The target is large ribosomal subunit protein eL33 from the Asgard group.

Target sequence: MSNNEVLKGRKGVVTSYRRGKHKQHTNQVLLKFNEIDSRSAASTLIGRRVQWTSPKGNGIQGKIVGLHGNNGVVRASFRRNLPGQAIGTGVKLK

Starting minibinder sequence: SEEERRENIALLLKYLKQMLNQIKDKLVKEPKEILKKIREYYKKGKSNEEIIKLLKELKRKIKKLKKKKKYREEAKEMEQLIDQMIRQLSQ

Folding the sequences together gives this model.
């Protein structure tokens, strides 16, 4: 089974909400995914798309662009800002 | 959904454990013990009120890490996660 098939649909959660220092940067959001617990494992996620889904069912897509820390957290850039209360809400890998 | 909320909180608790495990300081002894109890109670399906009570206790102990500048930002992140879990369990 390929990594892409194992990872598709993988559940994650928003852990933090980052903005660039100058507010001219795309919003970046930190995500923690199930069973991704090391920096090495997290590196396999770079480039993959993710989807956040609102309580109403509307989706916002993002892309994993980097790593954060040594506990498997990744940094994602979303196409639009997530709502202000997004921390603790779910995401899915595509 | 309620299942999705439960999964989100479980993952946040695991991340909080990993953050505490990376701190090599006696100040995290109590927080680690409380978090272990929270994770056990949550897995067993204890009431939201019981989990919230323990989360509030954990937050108080995490505040002590702010006494050292090197943990201040990490402690703020942990407090934010705790507050969010309390908010979700209070709904």

Every complex described here was modelled, and the binding outcomes are predictions drawn from those models rather than measurements.

The first design carried Gln80→Arg in helix 4 of the binder, where glutamine had rested against target Ile87. Predicted affinity was essentially unchanged, and the starting sequence remained the parent, the design on which further substitutions were made. Arginine gave up the Ile87 contact and lay near target Arg19, a pairing of like charges that apparently cost little.

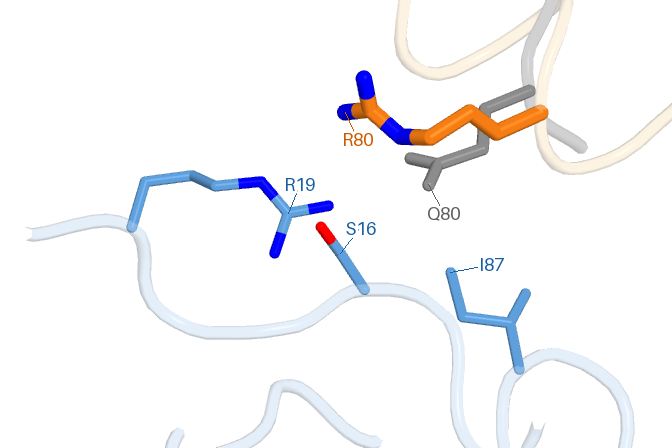
Gln80→Arg beside target Ser16, Arg19 and Ile87, with the old side chain in gray, the new one in orange and target residues in blue. In every panel, a dashed line is a polar contact in that particular model; the text follows the consensus of the predictions, so the two can differ.

Arg87→Asp reversed a charge farther along helix 4, at a residue that only grazed target Gln85. This design scored level with the parent and was set aside. Aspartate found no lasting partner on the target, suggesting that the position was too peripheral for its charge to matter.

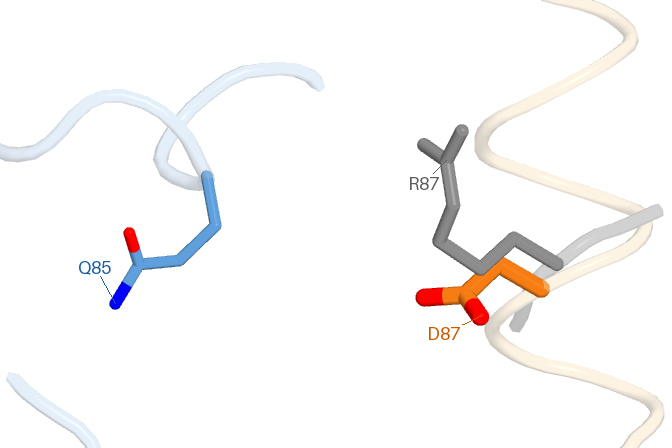
Arg87→Asp, shown with target Gln85.

In helix 1, Glu7→Pro replaced a glutamate that brushed target Lys11. The modelled interaction got weaker, so the parent was retained. Proline made no persistent contact, and binder Glu4 lost its salt bridge to Lys11. Lacking a backbone amide hydrogen, proline may have disturbed the helical turn that positioned Glu4.

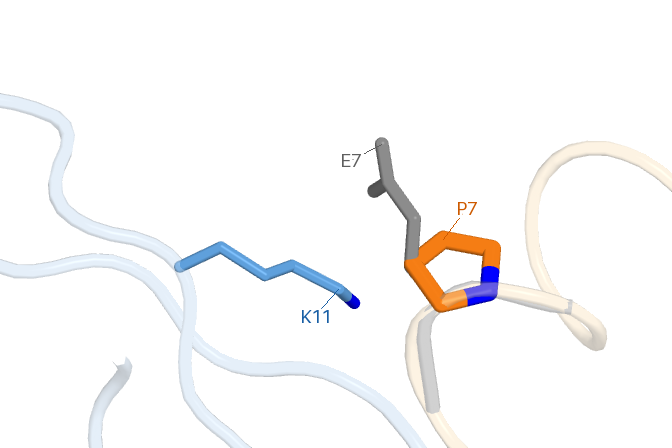
Glu7→Pro, shown with target Lys11.

Lys14→Tyr changed a helix 1 residue that formed a salt bridge with target Asp37. Predicted affinity rose, and this design became the parent. Tyrosine hydrogen-bonded to Asp37 and packed against both it and target Lys32. Binder Asn8 gained contact with target Thr89, while binder Gln18 traded its hydrogen bond to the Asp37 side chain for bonds to the target backbone at Asp37 and Asn71. The ring probably helped by adding packing surface and removing a positive charge near Lys32, while its hydroxyl still offered Asp37 a partner.

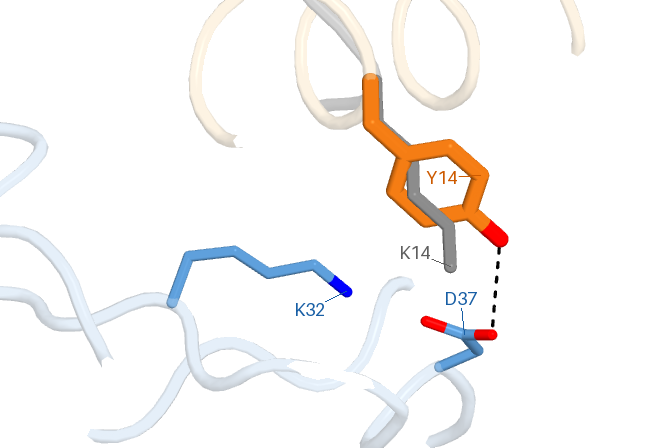
Lys14→Tyr beside target Lys32 and Asp37.

One turn along, Gln18→Ser shortened the residue that made those backbone bonds, hydrogen-bonded to target Lys32 and leaned on target Asn71. The design scored below the parent and was dropped. Serine kept only the packing against Asn71. At target Gly88, binder Leu12 gained a contact while binder Asn8 lost a hydrogen bond to the backbone. Serine was probably too short to fill the space between Asp37 and Asn71.

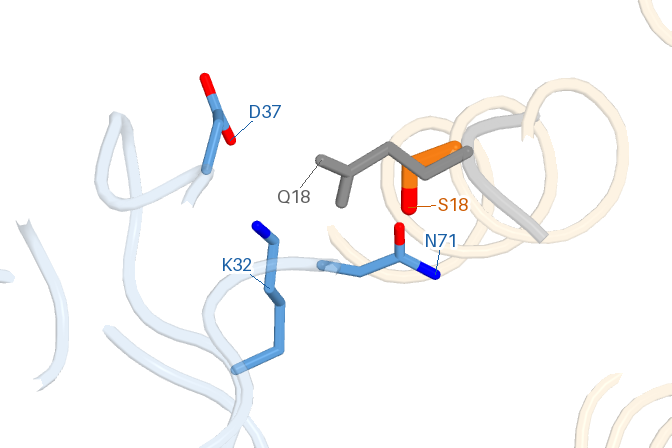
Gln18→Ser among target Lys32, Asp37 and Asn71.

The next design combined Leu12→Val/Gln80→Arg. Leu12, in helix 1, touched target Val13, whereas Gln80 had no stable contact in this parent. Predicted affinity held steady, and neither substitution was kept. Valine still reached Val13, which may explain the tolerance, and arginine just skimmed target Ile87. Binder Glu77 gained contact with target Ser16, while binder Asn8 and Gln18 lost their hydrogen bonds to the target backbone without evident net cost.

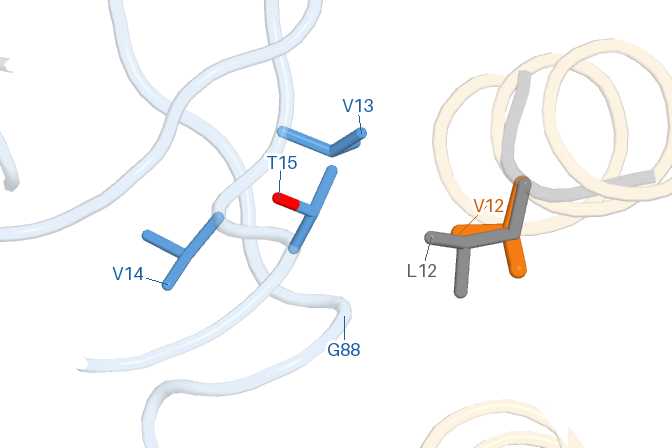
Leu12→Val near target Val13, Val14, Thr15 and Gly88.

Gln18→Leu/Gln80→Arg paired the same helix 4 substitution with replacement of the glutamine that engaged target Lys32, Asp37 and Asn71. Predicted affinity fell, leaving the parent in place. Leucine lay against Asp37 and Asn71 without hydrogen bonds, arginine made no consistent contact, and binder Tyr14 lost its packing against Lys32. A branched hydrocarbon may have fitted this polar patch poorly, although this design alone could not separate the two substitutions.

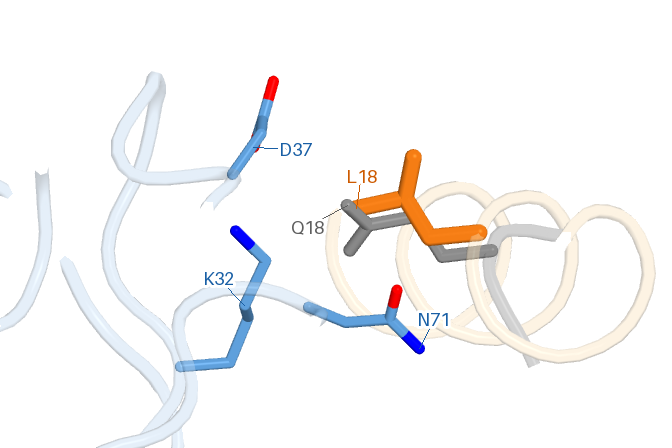
Gln18→Leu among target Lys32, Asp37 and Asn71.

Glu7→Leu put a hydrophobic residue in helix 1 where glutamate had made glancing contact with target Lys11. The modelled interaction became much weaker, and the substitution was discarded. Leucine packed against Lys11, but that lysine lost both its salt bridge to binder Glu4 and its hydrogen bond to binder Asn8, which also parted from target Thr89. The new nonpolar contact seems to have displaced more valuable polar ones.

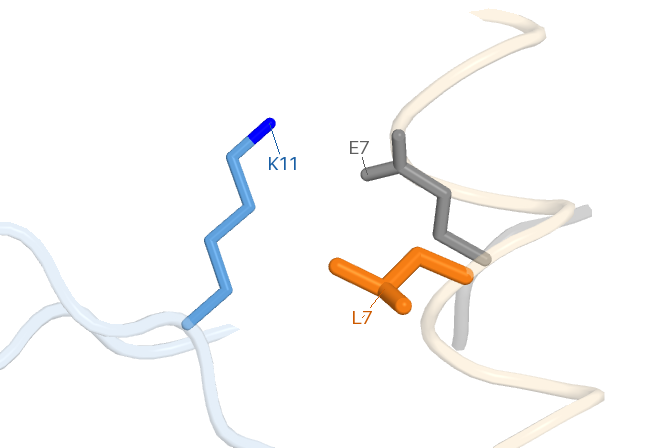
Glu7→Leu beside target Lys11.

Leu11→Gln/Gln18→Leu swapped two residues of helix 1. Leu11 had nestled among target Gly12, Val13, Lys32, Phe33 and Asn34, and Gln18 had bonded to target Lys32, Asp37 and Asn71. This design scored far below the parent and was not carried forward. Gln11 touched only Val13, and Leu18 only Asn71. Target Lys11 paired with binder Glu7 instead of Glu4 and Asn8, and binder Tyr14 lost contact with Lys32, although binder Leu12 reached target Gly88. Poorer hydrophobic packing at position 11 plausibly compounded an awkward fit at position 18.

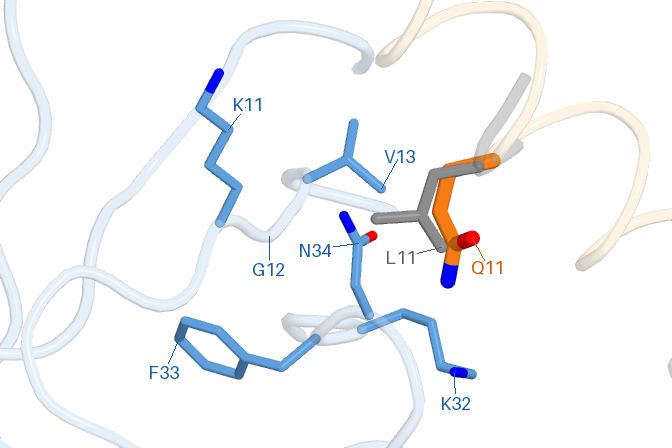
Leu11→Gln with target Lys11, Gly12, Val13, Lys32, Phe33 and Asn34.

Leu11→Glu/Tyr15→Ser altered the same leucine together with the helix 1 tyrosine that covered target Thr15, Lys32 and Val73. Predicted affinity fell sharply, and the parent stood. The binder could not be placed reliably on the target, so no new contacts could be assigned. Exchanging two large packing residues for a charged one and a small polar one probably removed the core of the interface, though their separate effects were unresolved.

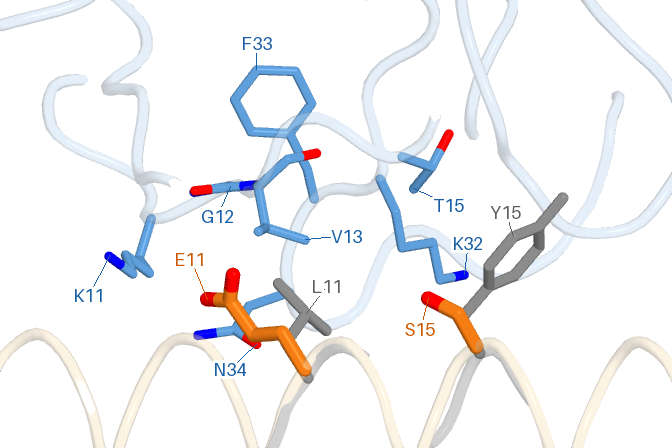
Leu11→Glu/Tyr15→Ser superimposed on the parent's pose, with target residues including Val13, Thr15, Lys32 and Phe33.

Gln80→Arg was then made alone in the Tyr14 parent, where the glutamine had no regular target partner. The modelled interaction was about as strong as before, and glutamine stayed. Arginine likewise remained unengaged. This result pointed to Leu18 as the likely liability in the earlier Gln18→Leu/Gln80→Arg design.

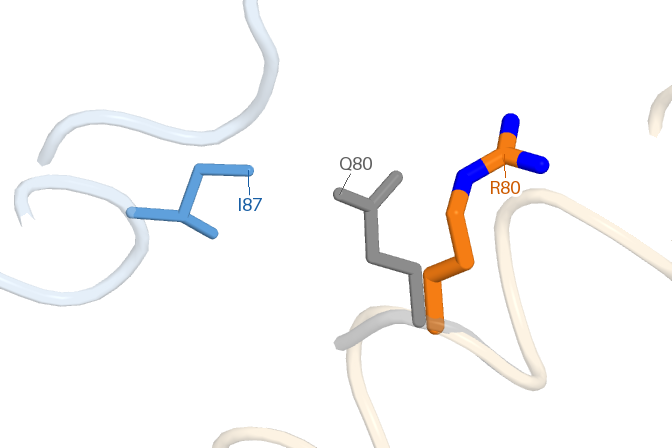
Gln80→Arg, shown with target Ile87.

Glu77→Gln/Gln84→Ala changed two residues in helix 4. Glu77 had lightly touched target Thr15 and Ser16, and Gln84 had lain against target Ile87. The design scored above the parent and replaced it, carrying both substitutions forward. Gln77 kept the same light contacts, and Ala84 still met Ile87. Binder Leu12 gained packing with target Gly88, while binder Asn8 and Gln22 lost packing with target Thr89 and Asn71, respectively. These contacts did not clearly explain the gain. Alanine favors helices and may have suited the nonpolar Ile87, but removing the charge at position 77 could also have contributed.

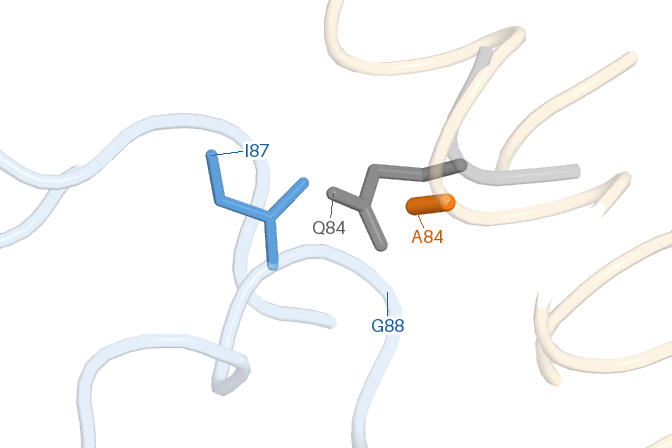
Gln84→Ala beside target Ile87 and Gly88.

Leu11→Ile/Asp25→Val replaced the leucine seated by target Val13 and Phe33, along with a helix 2 aspartate that had no sustained target contact. Predicted affinity hardly moved, and the parent was kept. Isoleucine touched target Lys11, Gly12, Val13, Lys32 and Asn34 but not Phe33, and Val25 stayed off the interface. Binder Glu73 formed a salt bridge with target Arg19, while binder Leu12 and Tyr14 lost packing with target Gly88 and Lys32, respectively. A hydrophobic residue of leucine's size appeared sufficient at position 11.

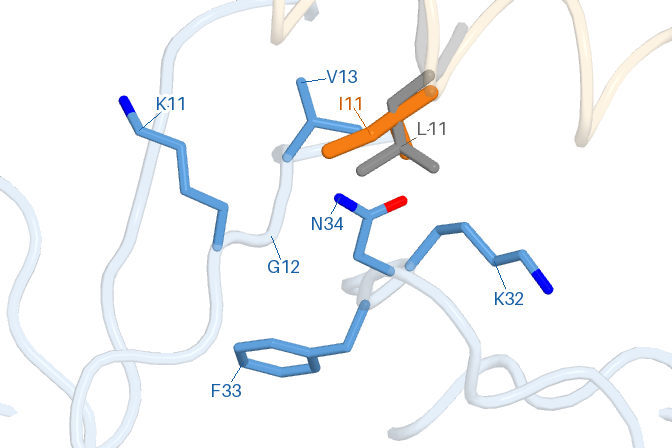
Leu11→Ile with target Lys11, Gly12, Val13, Lys32, Phe33 and Asn34.

In Glu7→Gln/Leu12→Val, the original helix 1 residues were a glutamate at the fringe of target Lys11 and a leucine against target Val13 and Gly88. The pair scored on a par with the parent and was not adopted. Valine retained only Val13, while binder Gln18 gained a hydrogen bond to target Asp37 and binder Gln77 settled against target Ser16. Gln7 packed against Lys11, as Leu7 had, but left that lysine's bonds to binder Glu4 and Asn8 intact. Position 7 therefore seemed to need a polar, helix-compatible residue more than a negative charge.

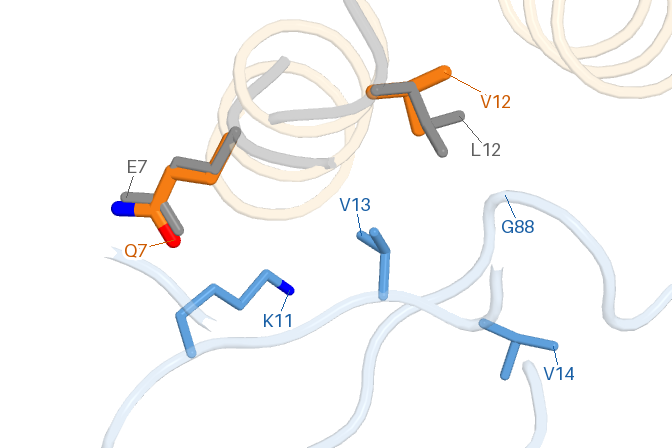
Glu7→Gln/Leu12→Val near target Lys11, Val13, Val14 and Gly88.

Gln77→Asn/Gln80→Val shortened two helix 4 side chains, the first skirting target Thr15 and Ser16 and the second resting on target Ile87 in this parent. There was no appreciable change in predicted affinity, and both glutamines were retained. Asparagine had no enduring contact, valine maintained the one with Ile87, and binder Gln22 regained packing with target Asn71. Neither position appeared to depend on glutamine's length.

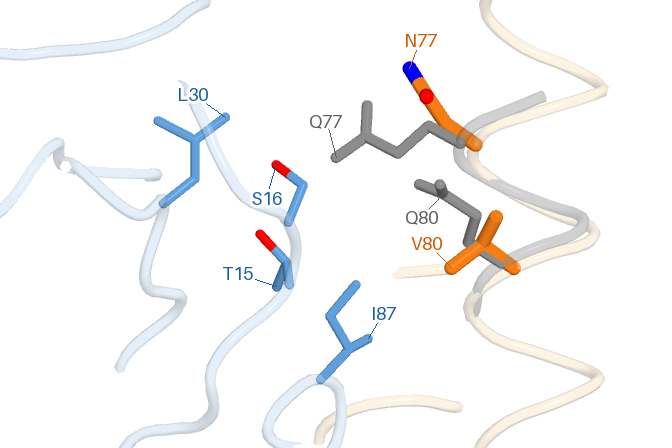
Gln77→Asn/Gln80→Val with target Thr15, Ser16, Leu30 and Ile87.

Gln18→Met replaced the helix 1 glutamine that hydrogen-bonded to target Lys32 and to the backbone of target Asn71, against which it also packed. The modelled interaction was neither clearly stronger nor weaker, so the parent remained. Methionine lay against target Asp37 and Asn71, and binder Gln22 also gained packing with Asn71. Binder Leu11 and Tyr14 lost contact with target Phe33 and Lys32, respectively. Glutamine's hydrogen bonds were evidently replaceable, perhaps because a long, flexible side chain could fit where short serine and branched leucine fitted poorly.

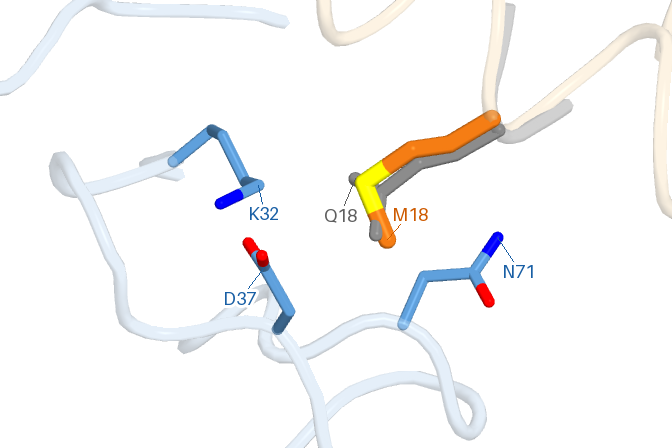
Gln18→Met among target Lys32, Asp37 and Asn71.

The best design overall carried Lys14→Tyr/Glu77→Gln/Gln84→Ala. It scored far above the starting design, and its interface was predicted with confidence.

Final sequence: SEEERRENIALLLYYLKQMLNQIKDKLVKEPKEILKKIREYYKKGKSNEEIIKLLKELKRKIKKLKKKKKYREEAKQMEQLIDAMIRQLSQ

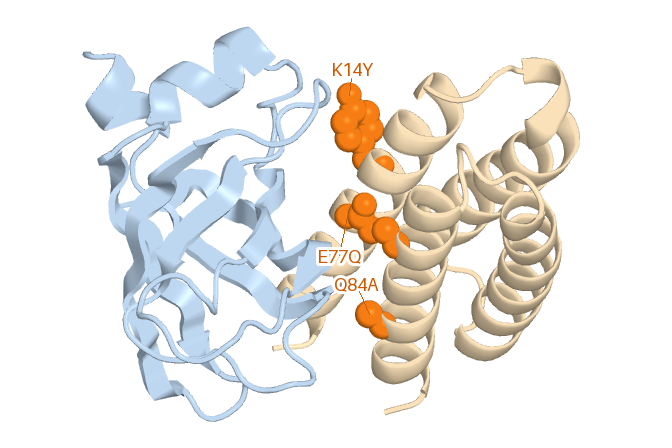
The whole final complex, with the target in pale blue, the binder in pale orange and the side chains from Lys14→Tyr/Glu77→Gln/Gln84→Ala as orange spheres.

Against this target, the predictions favored an interface carried mainly by binder helix 1. At its center were leucine or isoleucine at position 11, against target Val13 and Lys32, and tyrosine at 15, over target Thr15 and Val73, although that tyrosine was never varied alone. Position 14 did better with tyrosine, which combined packing with a hydrogen bond to target Asp37, than with lysine. Position 18 suited a long, flexible residue, glutamine or methionine, beside target Asn71. Toward the start of the helix, binder Glu4 and Asn8 held target Lys11, with glutamate or glutamine accepted at position 7.

Helix 4 added contacts around target Thr15, Ile87 and Gly88. There the predictions favored binder Gln77 and Ala84 as a pair and tolerated the substitutions made at binder positions 80 and 87. They argued against proline or leucine at 7, serine or leucine at 18, and combinations that put polar residues in place of the packing core around Leu11.